A methionine sits at the end of a helix, flanked in sequence by two glutamates: a greasy side chain between negative charges. It belongs to our target, a DUF5615 domain-containing protein from Clostridia.

Here is the target: MNFVADESVDRDIVIAIRSSGHMVTYVAEMEPGITDEVVLNLANKLQAVLITSDKDFGEIVFRQGRVAAGVVLVRLMALSQETKARLVAGELNKHLDELRGAFSVITRNRLRIRKMR

And here is the starting nanobody: QVQLQESGGGLVQAGGSLRLSCAASGRTIENLIIGWFRQAPGKEREFVAAVMAIIGRTYYADSVKGRFTISRDNAKNTVFLQMNSLKPEDTAVYYCAGQELNGNPRREEYYAYWGKGTQVTVSS

Structure prediction before any mutation:
């Protein structure tokens, strides 16, 4: 599956998703100054799910339908980078066929999924 | 699979210009990052420039900024490296390389597809 991760996503999470066999375009590996508009355009051109840890950005993007393939919001606190990475990769792989067109939130305890009508 | 073939290498005097081409076949470059790396005798291969073909975003090593320009023509399935103000230290074998949109444009270990290289020699 194709993902675009914005700069709010930890590098170890991106590495773990890639190691699971997914394509992740990671904005933090690009030059500084890439705007949110460029990120959203890239996600749609790639038909990629947006991954972000920025709650307000993720919710606005999904509510406005800015990313057709869907949004994954990562809300993980007080965990090691290694544990966050394994948890995110594990949850994405378990629910892969449910991510498209959805707003999915990953917390310590579960994945919550909300479809747009 | 994508195959990459470089052309345009040669001998040029210091201060001169050279234009390298990287023609791709087998797949469109539009969903790839295409980069140029170079290796001088006795040195490790180093990053020169890259372009994310889908949006045209470019990346440069500090040593070539302002002198080299990378560009792409998605319709021709080709990437170009315009090298101006060439110096003897630019002498190297130049490699075109490609990667999926799944890695760092500057890091050689993310590139899965490699051309055979073309020699660029800059004389004093």
């Amino acid at each position: 599956m194709n993902f675009v991760a914005d700069e709010s996503v930890d590098r170890d999470i991106v590495i773990a998703i890639r190691s699971s066999g997914h394509m992740v375009t990671y904005v933090a590996e690009m030059e500084p100054g890439i705007t949110d508009e460029v990120v959203l355009n890239l996600a749609n051109k790639l038909q990629a799910v947006l991954i972000t840890s920025d709650k307000d950005f993720g919710e606005i993007v999904f509510r406005q339908g800015r990313v057709a393939a869907g949004v994954v919001l990562v809300r993980l606190m007080a965990l090691s980078q290694e544990t966050k990475a394994r948890l995110v990769a594990g949850e994405l792989n378990k629910h892969l066929d449910e991510l498209r067109g959805a707003f999915s939130v990953i917390t310590r305890n579960r994945l919550r999924i909300r479809k747009m009508r | 699979q994508v195959q990459l073939q470089e052309s345009g290498g040669g001998l040029v005097q210091a201060g001169g210009s050279l234009r390298l081409s990287c023609a791709a076949s087998g797949r469109t470059i539009e969903n790839l990052i295409i980069g140029w790396f170079r290796q001088a005798p006795g040195k490790e291969r180093e990053f020169v420039a890259a372009v994310m073909a889908i949006i045209g975003r470019t990346y440069y090593a500090d040593s070539v900024k302002g002198r080299f320009t990378i560009s792409r023509d998605n319709a021709k399935n080709t990437v170009f490296l315009q090298m101006n103000s060439l110096k003897p230290e630019d002498t190297a074998v130049y490699y075109c390389a490609g990667q999926e949109l799944n890695g760092n444009p500057r890091r050689e270990e993310y590139y899965a597809y490699w051309g055979k290289g073309t020699q660029v020699t800059v004389s004093s």

Nobody has measured binding here; every structure and outcome comes from computer prediction. Residues are numbered sequentially along each chain, without an antibody scheme. Mutations are always in the binder, and the residues they contact are the target's.

We begin with Met52Arg in CDR2 and Asn104Tyr in CDR3. The starting binder cannot be placed reliably, so neither old residue has known partners. When these mutations are applied, predicted contact with the target weakens. The variant is also unplaced, leaving no structural explanation.

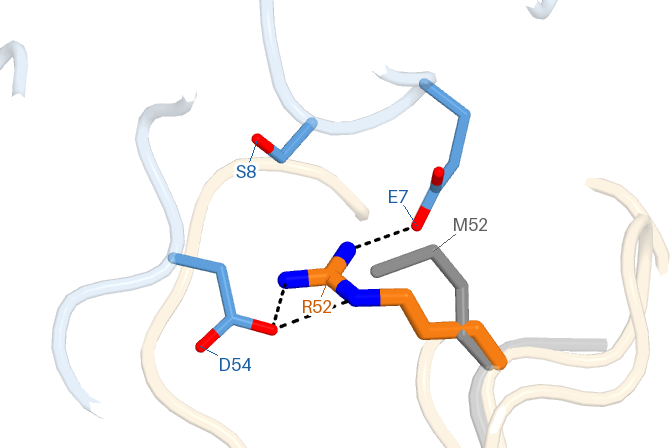
Met52Arg near target Glu7, Ser8 and Asp54, with the old binder overlaid on the new pose, the old side chain gray, the new one orange and target residues blue. In every panel, a dashed line is a polar contact in that particular model; the text goes by what most predictions agree on, which may be fewer bonds.

Next come Leu101Arg and Asn102Ser in CDR3, again with no known partners. The predicted interaction between the target and this variant suffers. Its position remains uncertain, so contacts cannot tell us why.

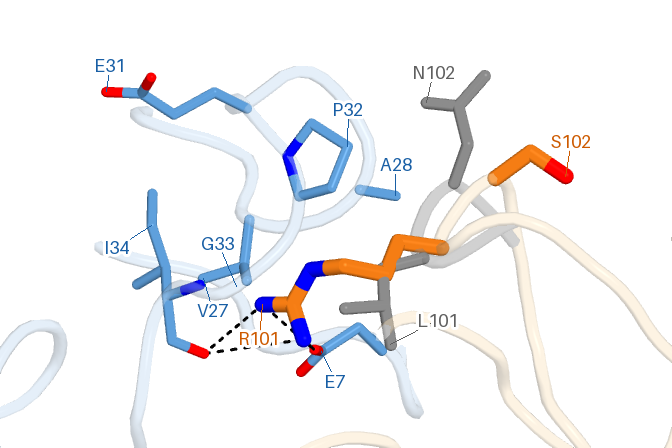
Leu101Arg and Asn102Ser near target Glu7, Val27, Glu31 and Ile34, with the old binder overlaid on the new pose.

Arg57Tyr changes a CDR2 residue whose contacts are likewise unknown. Carrying it, the binder is predicted to interact more strongly than the starting design. A pose emerges, with Tyr57 against target Glu31, Ile34 and Val38. An aromatic ring probably suits those two hydrophobic side chains better than charged arginine. This becomes the running best.

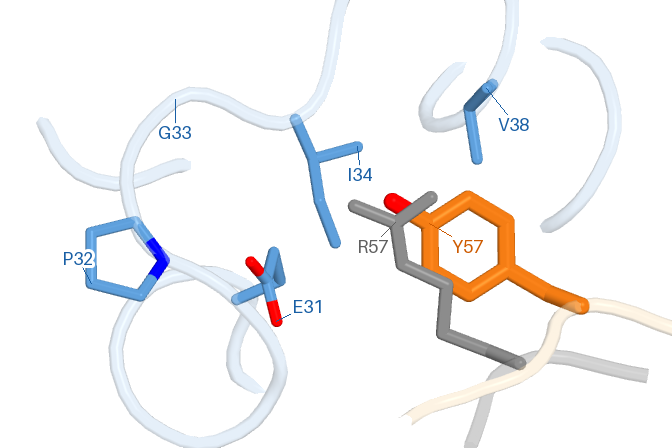
Arg57Tyr with target Glu31, Ile34 and Val38.

Now take Asn102Ile with Tyr110Phe, both in CDR3. Asn102 hydrogen-bonds to target Arg18 and the Val24 backbone and rests against Met23; Tyr110 grazes Glu29. With these mutations, contact should weaken. The pose becomes uncertain, perhaps because isoleucine's side chain cannot supply hydrogen bonds this arrangement relies on.

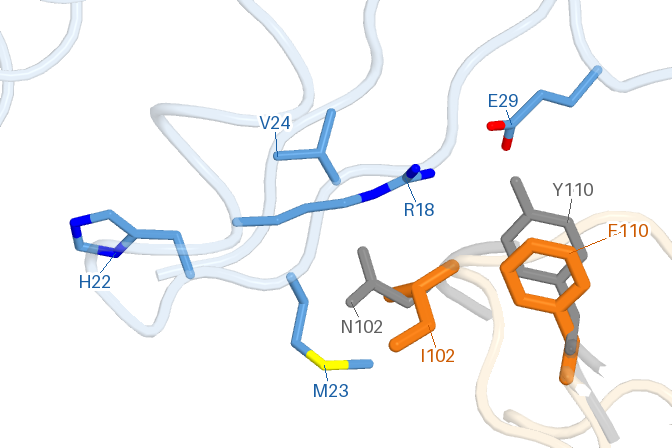
Asn102Ile and Tyr110Phe with target Arg18, Met23, Val24 and Glu29.

The next design pairs Asn102Ile, at that same polar contact, with Ala53Val, at a CDR2 position lacking a steady partner. The modelled interaction suffers. Again there is no dependable pose. The shared mutation points to Asn102 mattering in this background, though it is not changed alone.

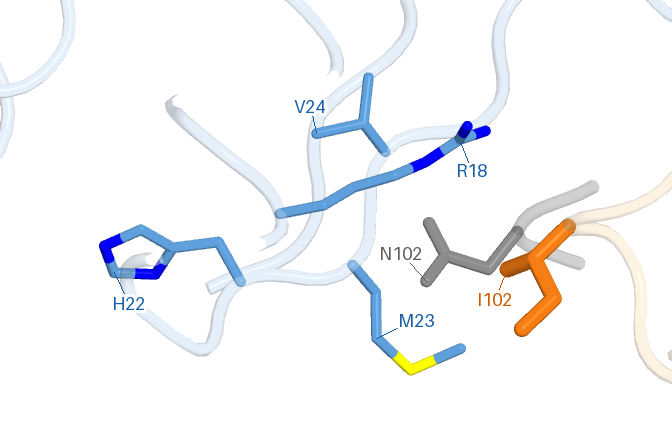
Asn102Ile with target Arg18, Met23 and Val24.

Consider Met52Ile and Gln99Met. Met52 lies against target Met30, our opening methionine, and Leu42; Gln99, in CDR3, has no steady partner. Carrying both, the binder forms a much stronger predicted interaction than the running best. Ile52 keeps only Met30, and Met99 still has no lasting contact.

Around them, the interface shifts. Binder Ile55 gains Asn41, Tyr59 hydrogen-bonds to the Met30 backbone, and Leu101 trades a backbone bond to Thr25 for packing. Binder Glu100 leaves Met23, and Asn102 loses its backbone bond to Arg18. The loops seem to settle differently, though we cannot credit either mutation alone. Both carry forward.

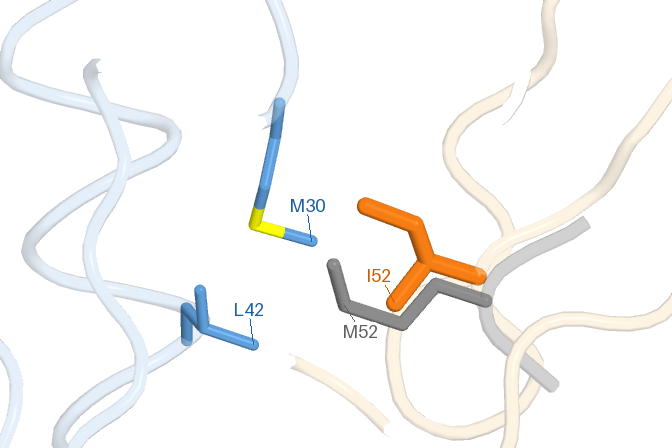
Met52Ile with target Met30 and Leu42.

We turn to Ile52Leu and Tyr57Leu, whose old side chains touch Met30, and Ile34 and Val38, respectively. When these are applied, contact should weaken. Leu52 retains Met30, but Leu57 merely brushes Ile34, while binder Tyr59 loses Met30 and Ile55 loses Asn41. Leucine may be too small to stand in for the ring.

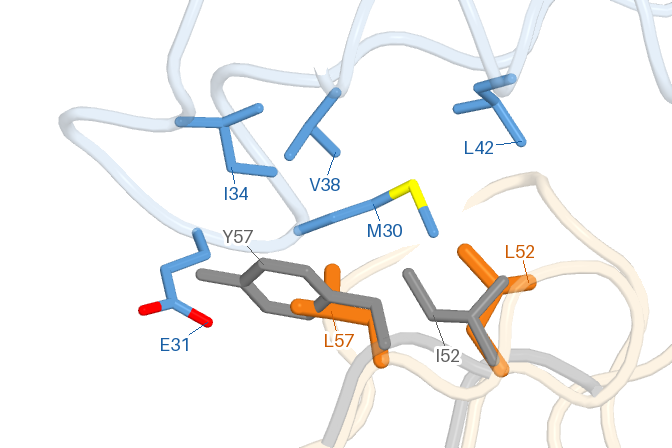
Ile52Leu and Tyr57Leu with target Met30, Ile34 and Val38.

Asn102Asp and Arg106Val alter CDR3, where Asn102 now only skims Arg18 and Glu29, and Arg106 skims Glu31. The predicted interaction suffers greatly. Asp102 lightly touches Arg18, Val24 and Glu29, Val106 has no steady partner, and binder Tyr59 loses Met30. Adding negative charge and removing positive charge near two glutamates may be responsible.

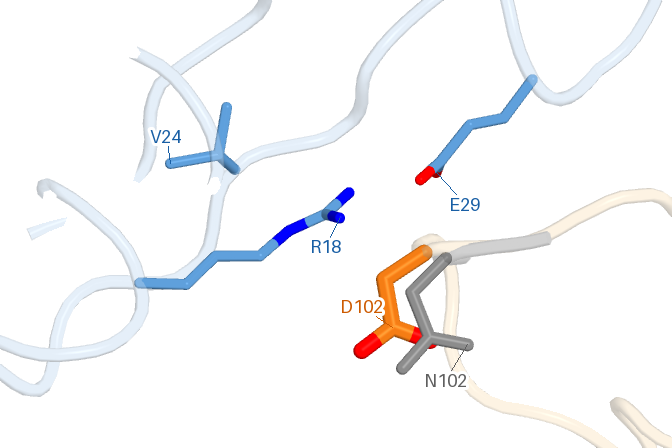
Asn102Asp with target Arg18, Val24 and Glu29.

Next are Ile54Phe and Tyr57Arg in CDR2. Ile54 leans on Lys45 and Leu46, and Tyr57 on Ile34 and Val38. Carrying these, the binder is expected to interact far more weakly than the running best. It can no longer be placed reliably. Undoing the earlier tyrosine gain is a likely cause, and phenylalanine's own effect is hidden.

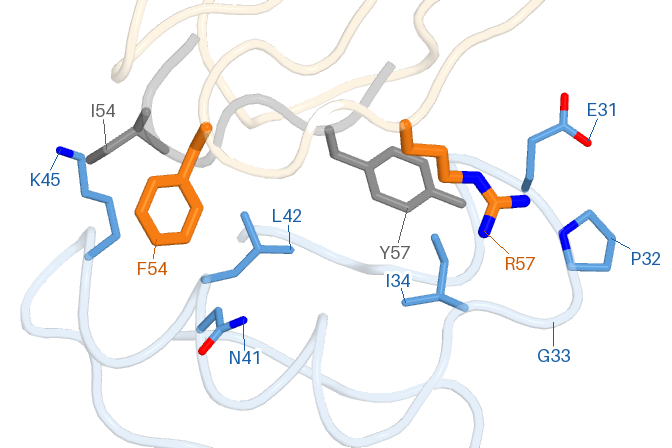
Ile54Phe and Tyr57Arg with target Glu31, Ile34, Leu42 and Lys45.

Ile54Glu and Leu101Ile change two neighbors of target Leu46; Ile54 also touches Lys45, and Leu101 touches Thr25. With these mutations, contact should weaken sharply. No trustworthy pose remains. Glutamate might pair with lysine, but a charge against Leu46 plausibly costs more; the reshaped side chain at 101 could also contribute.

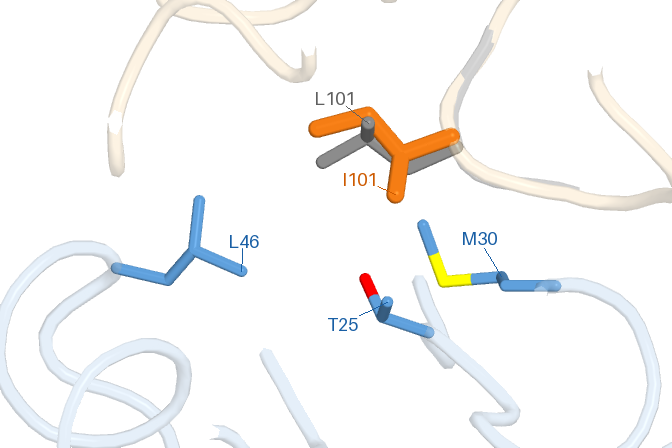
Leu101Ile with target Thr25, Met30 and Leu46, the variant overlaid on the earlier pose.

Now Tyr59Val in CDR2 joins Gly103Arg in CDR3. Tyr59 bonds to the Met30 backbone and lies against Met30 and Glu31; Gly103's backbone bonds to Glu29. The computed interaction suffers badly. Val59 hardly reaches Glu31, Arg103 sits near target Arg18, and binder Leu101 swaps its Thr25 packing for a backbone bond. Lost anchoring and repulsion between arginines probably both count.

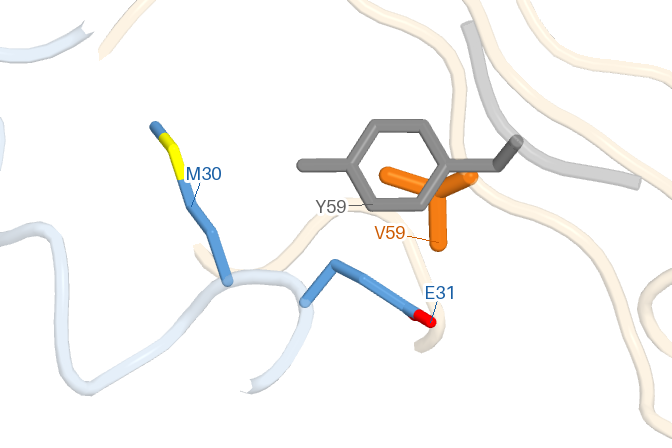
Tyr59Val with target Met30 and Glu31.

Take Ile54Leu with Tyr59Asp, replacing the residues against Lys45 and Leu46 and against Met30 and Glu31. Carrying them, the binder forms a far weaker predicted interaction than the running best. Leu54 keeps both partners, but Asp59 loses Met30 and faces negative Glu31. Binder Lys65 gains a salt bridge to Glu31, while Gly103 loses its bond to Glu29. The charge clash looks the likelier cause.

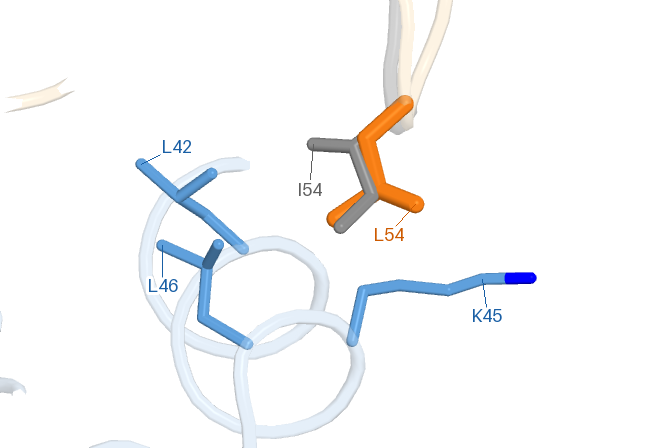
Ile54Leu with target Leu42, Lys45 and Leu46.

Asn104Ala shortens a CDR3 residue that lightly touches Glu29 and Met30. When it is applied, contact should weaken. Ala104 grazes only Glu29. Even a marginal touch on Met30 may help, though such faint contacts explain little.

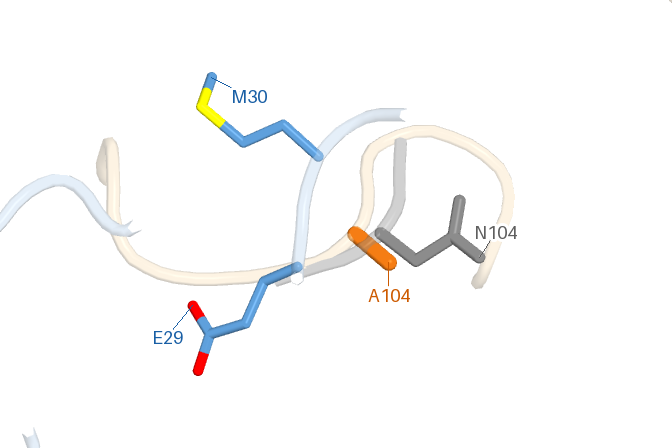
Asn104Ala with target Glu29 and Met30.

Here is Tyr59Asp alone, replacing the ring that lies on Met30 and Glu31. The predicted interaction suffers heavily. Asp59 again meets Glu31, and binder Gly103 loses its bond. New bonds from binder Lys65 to Glu31, Leu101 to Thr25 and Asn102 to Arg18 do not compensate. So this mutation suffices for a large loss, probably through repulsion and lost Met30 contact.

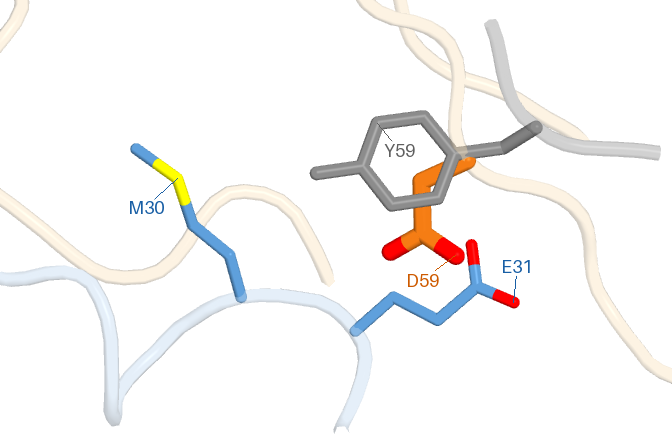
Tyr59Asp with target Met30 and Glu31.

Ile55Leu changes a CDR2 residue resting on the target helix at Asn41, Leu42 and Lys45. Carrying it, the binder is predicted to interact more weakly than the running best. Leu55 keeps these partners, but binder Ile54 loses Leu46, Leu101 loses Thr25, and Gly103 loses its Glu29 bond. Moving the side chain's branch point seems to unsettle both loops.

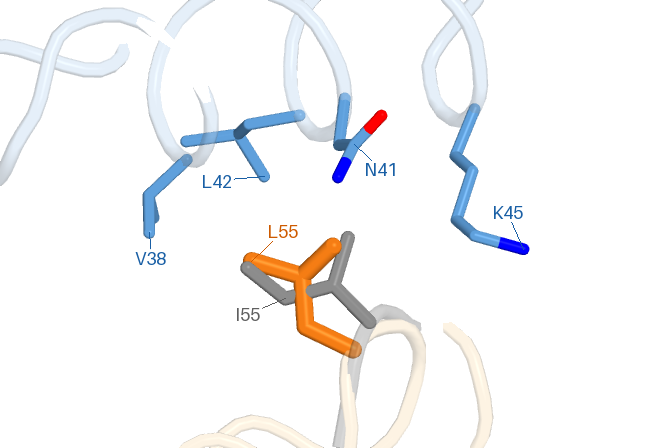
Ile55Leu with target Asn41, Leu42 and Lys45.

Next we combine Asn31Leu, where CDR1 grazes Leu46, with Ile55Arg, at that same helix contact. With these mutations, contact should weaken greatly. The pose is no longer dependable. Arginine plausibly fits poorly beside hydrophobic Leu42 and positive Lys45, although Leu31 may share the blame.

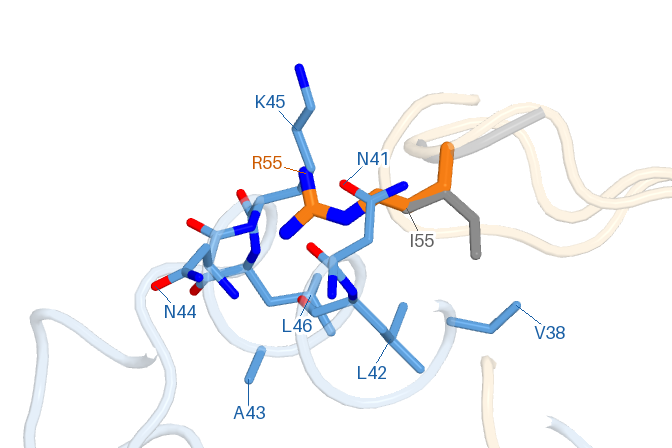
Ile55Arg with target Asn41, Leu42 and Lys45, the variant overlaid on the earlier pose.

Now Asn102Ile comes with Pro105Leu in CDR3. Asn102 skims Arg18 and Glu29, and Pro105 rests on Met30. The predicted interaction benefits. Ile102 settles against Arg18, while Leu105 touches Met30 and Glu31 and forms a backbone-to-backbone hydrogen bond with Met30. Binder Leu101 moves from Thr25 to Met30, and Tyr59 gives up Met30.

Leucine has the backbone NH that proline lacks, which probably lets it take over Tyr59's anchoring role. And unlike in the earlier Asn102Ile designs, the asparagine has little left to lose. The mutations' separate effects are unknown, and both carry forward.

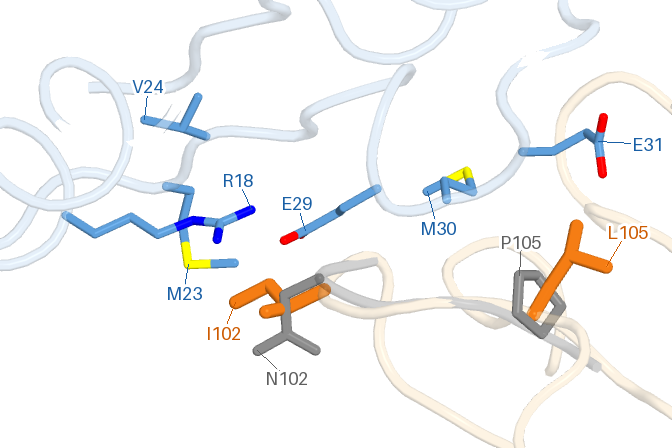
Asn102Ile and Pro105Leu with target Arg18, Glu29, Met30 and Glu31.

Asn104Arg replaces the asparagine brushing Glu29 and Met30. Carrying it, the binder forms a weaker predicted interaction than the running best. Arg104 only brushes the same residues, with no salt bridge, while binder Ile33 and Ile52 lose Met30 and Tyr57 loses Glu31. The longer side chain may disturb the packing around the methionine.

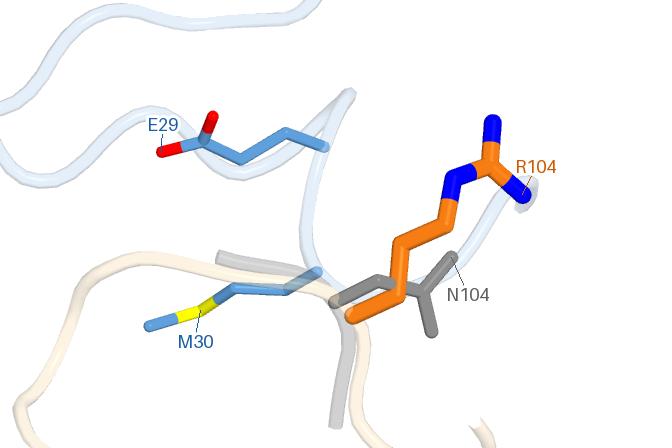
Asn104Arg with target Glu29 and Met30.

The best design overall therefore carries Met52Ile, Arg57Tyr, Gln99Met, Asn102Ile and Pro105Leu. It is predicted to bind far better than the start, with a confidently modelled interface.

Its sequence is: QVQLQESGGGLVQAGGSLRLSCAASGRTIENLIIGWFRQAPGKEREFVAAVIAIIGYTYYADSVKGRFTISRDNAKNTVFLQMNSLKPEDTAVYYCAGMELIGNLRREEYYAYWGKGTQVTVSS

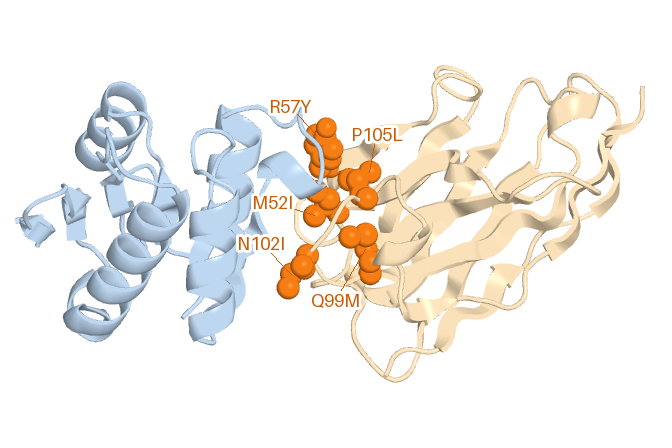
The final complex, with the target pale blue, the binder pale orange and side chains that differ from the start as orange spheres.

So what does this target want? The predictions favor surrounding its Met30 with aliphatic side chains: binder Ile33, Ile52, Leu101 and Leu105. They favor backbone hydrogen bonds beside that cluster, from Gly103 to target Glu29 and from Leu105 to Met30. In CDR2, they favor isoleucines at 54 and 55 against the target helix from Asn41 to Leu46, and tyrosines at 57, over Ile34 and Val38, and 59, against Glu31. Position 102 depends on context: asparagine appears preferred while it hydrogen-bonds, and isoleucine fits against Arg18 in the design with Leu105.

The predictions argue against an acid facing Glu31, and against replacing Asn104 with alanine or arginine or even Ile55 with leucine. With less certainty, since these come in pairs, they discourage smaller side chains at 57 and 59, charges at 54 and 55, and arginine at 103, close to the target's own Arg18.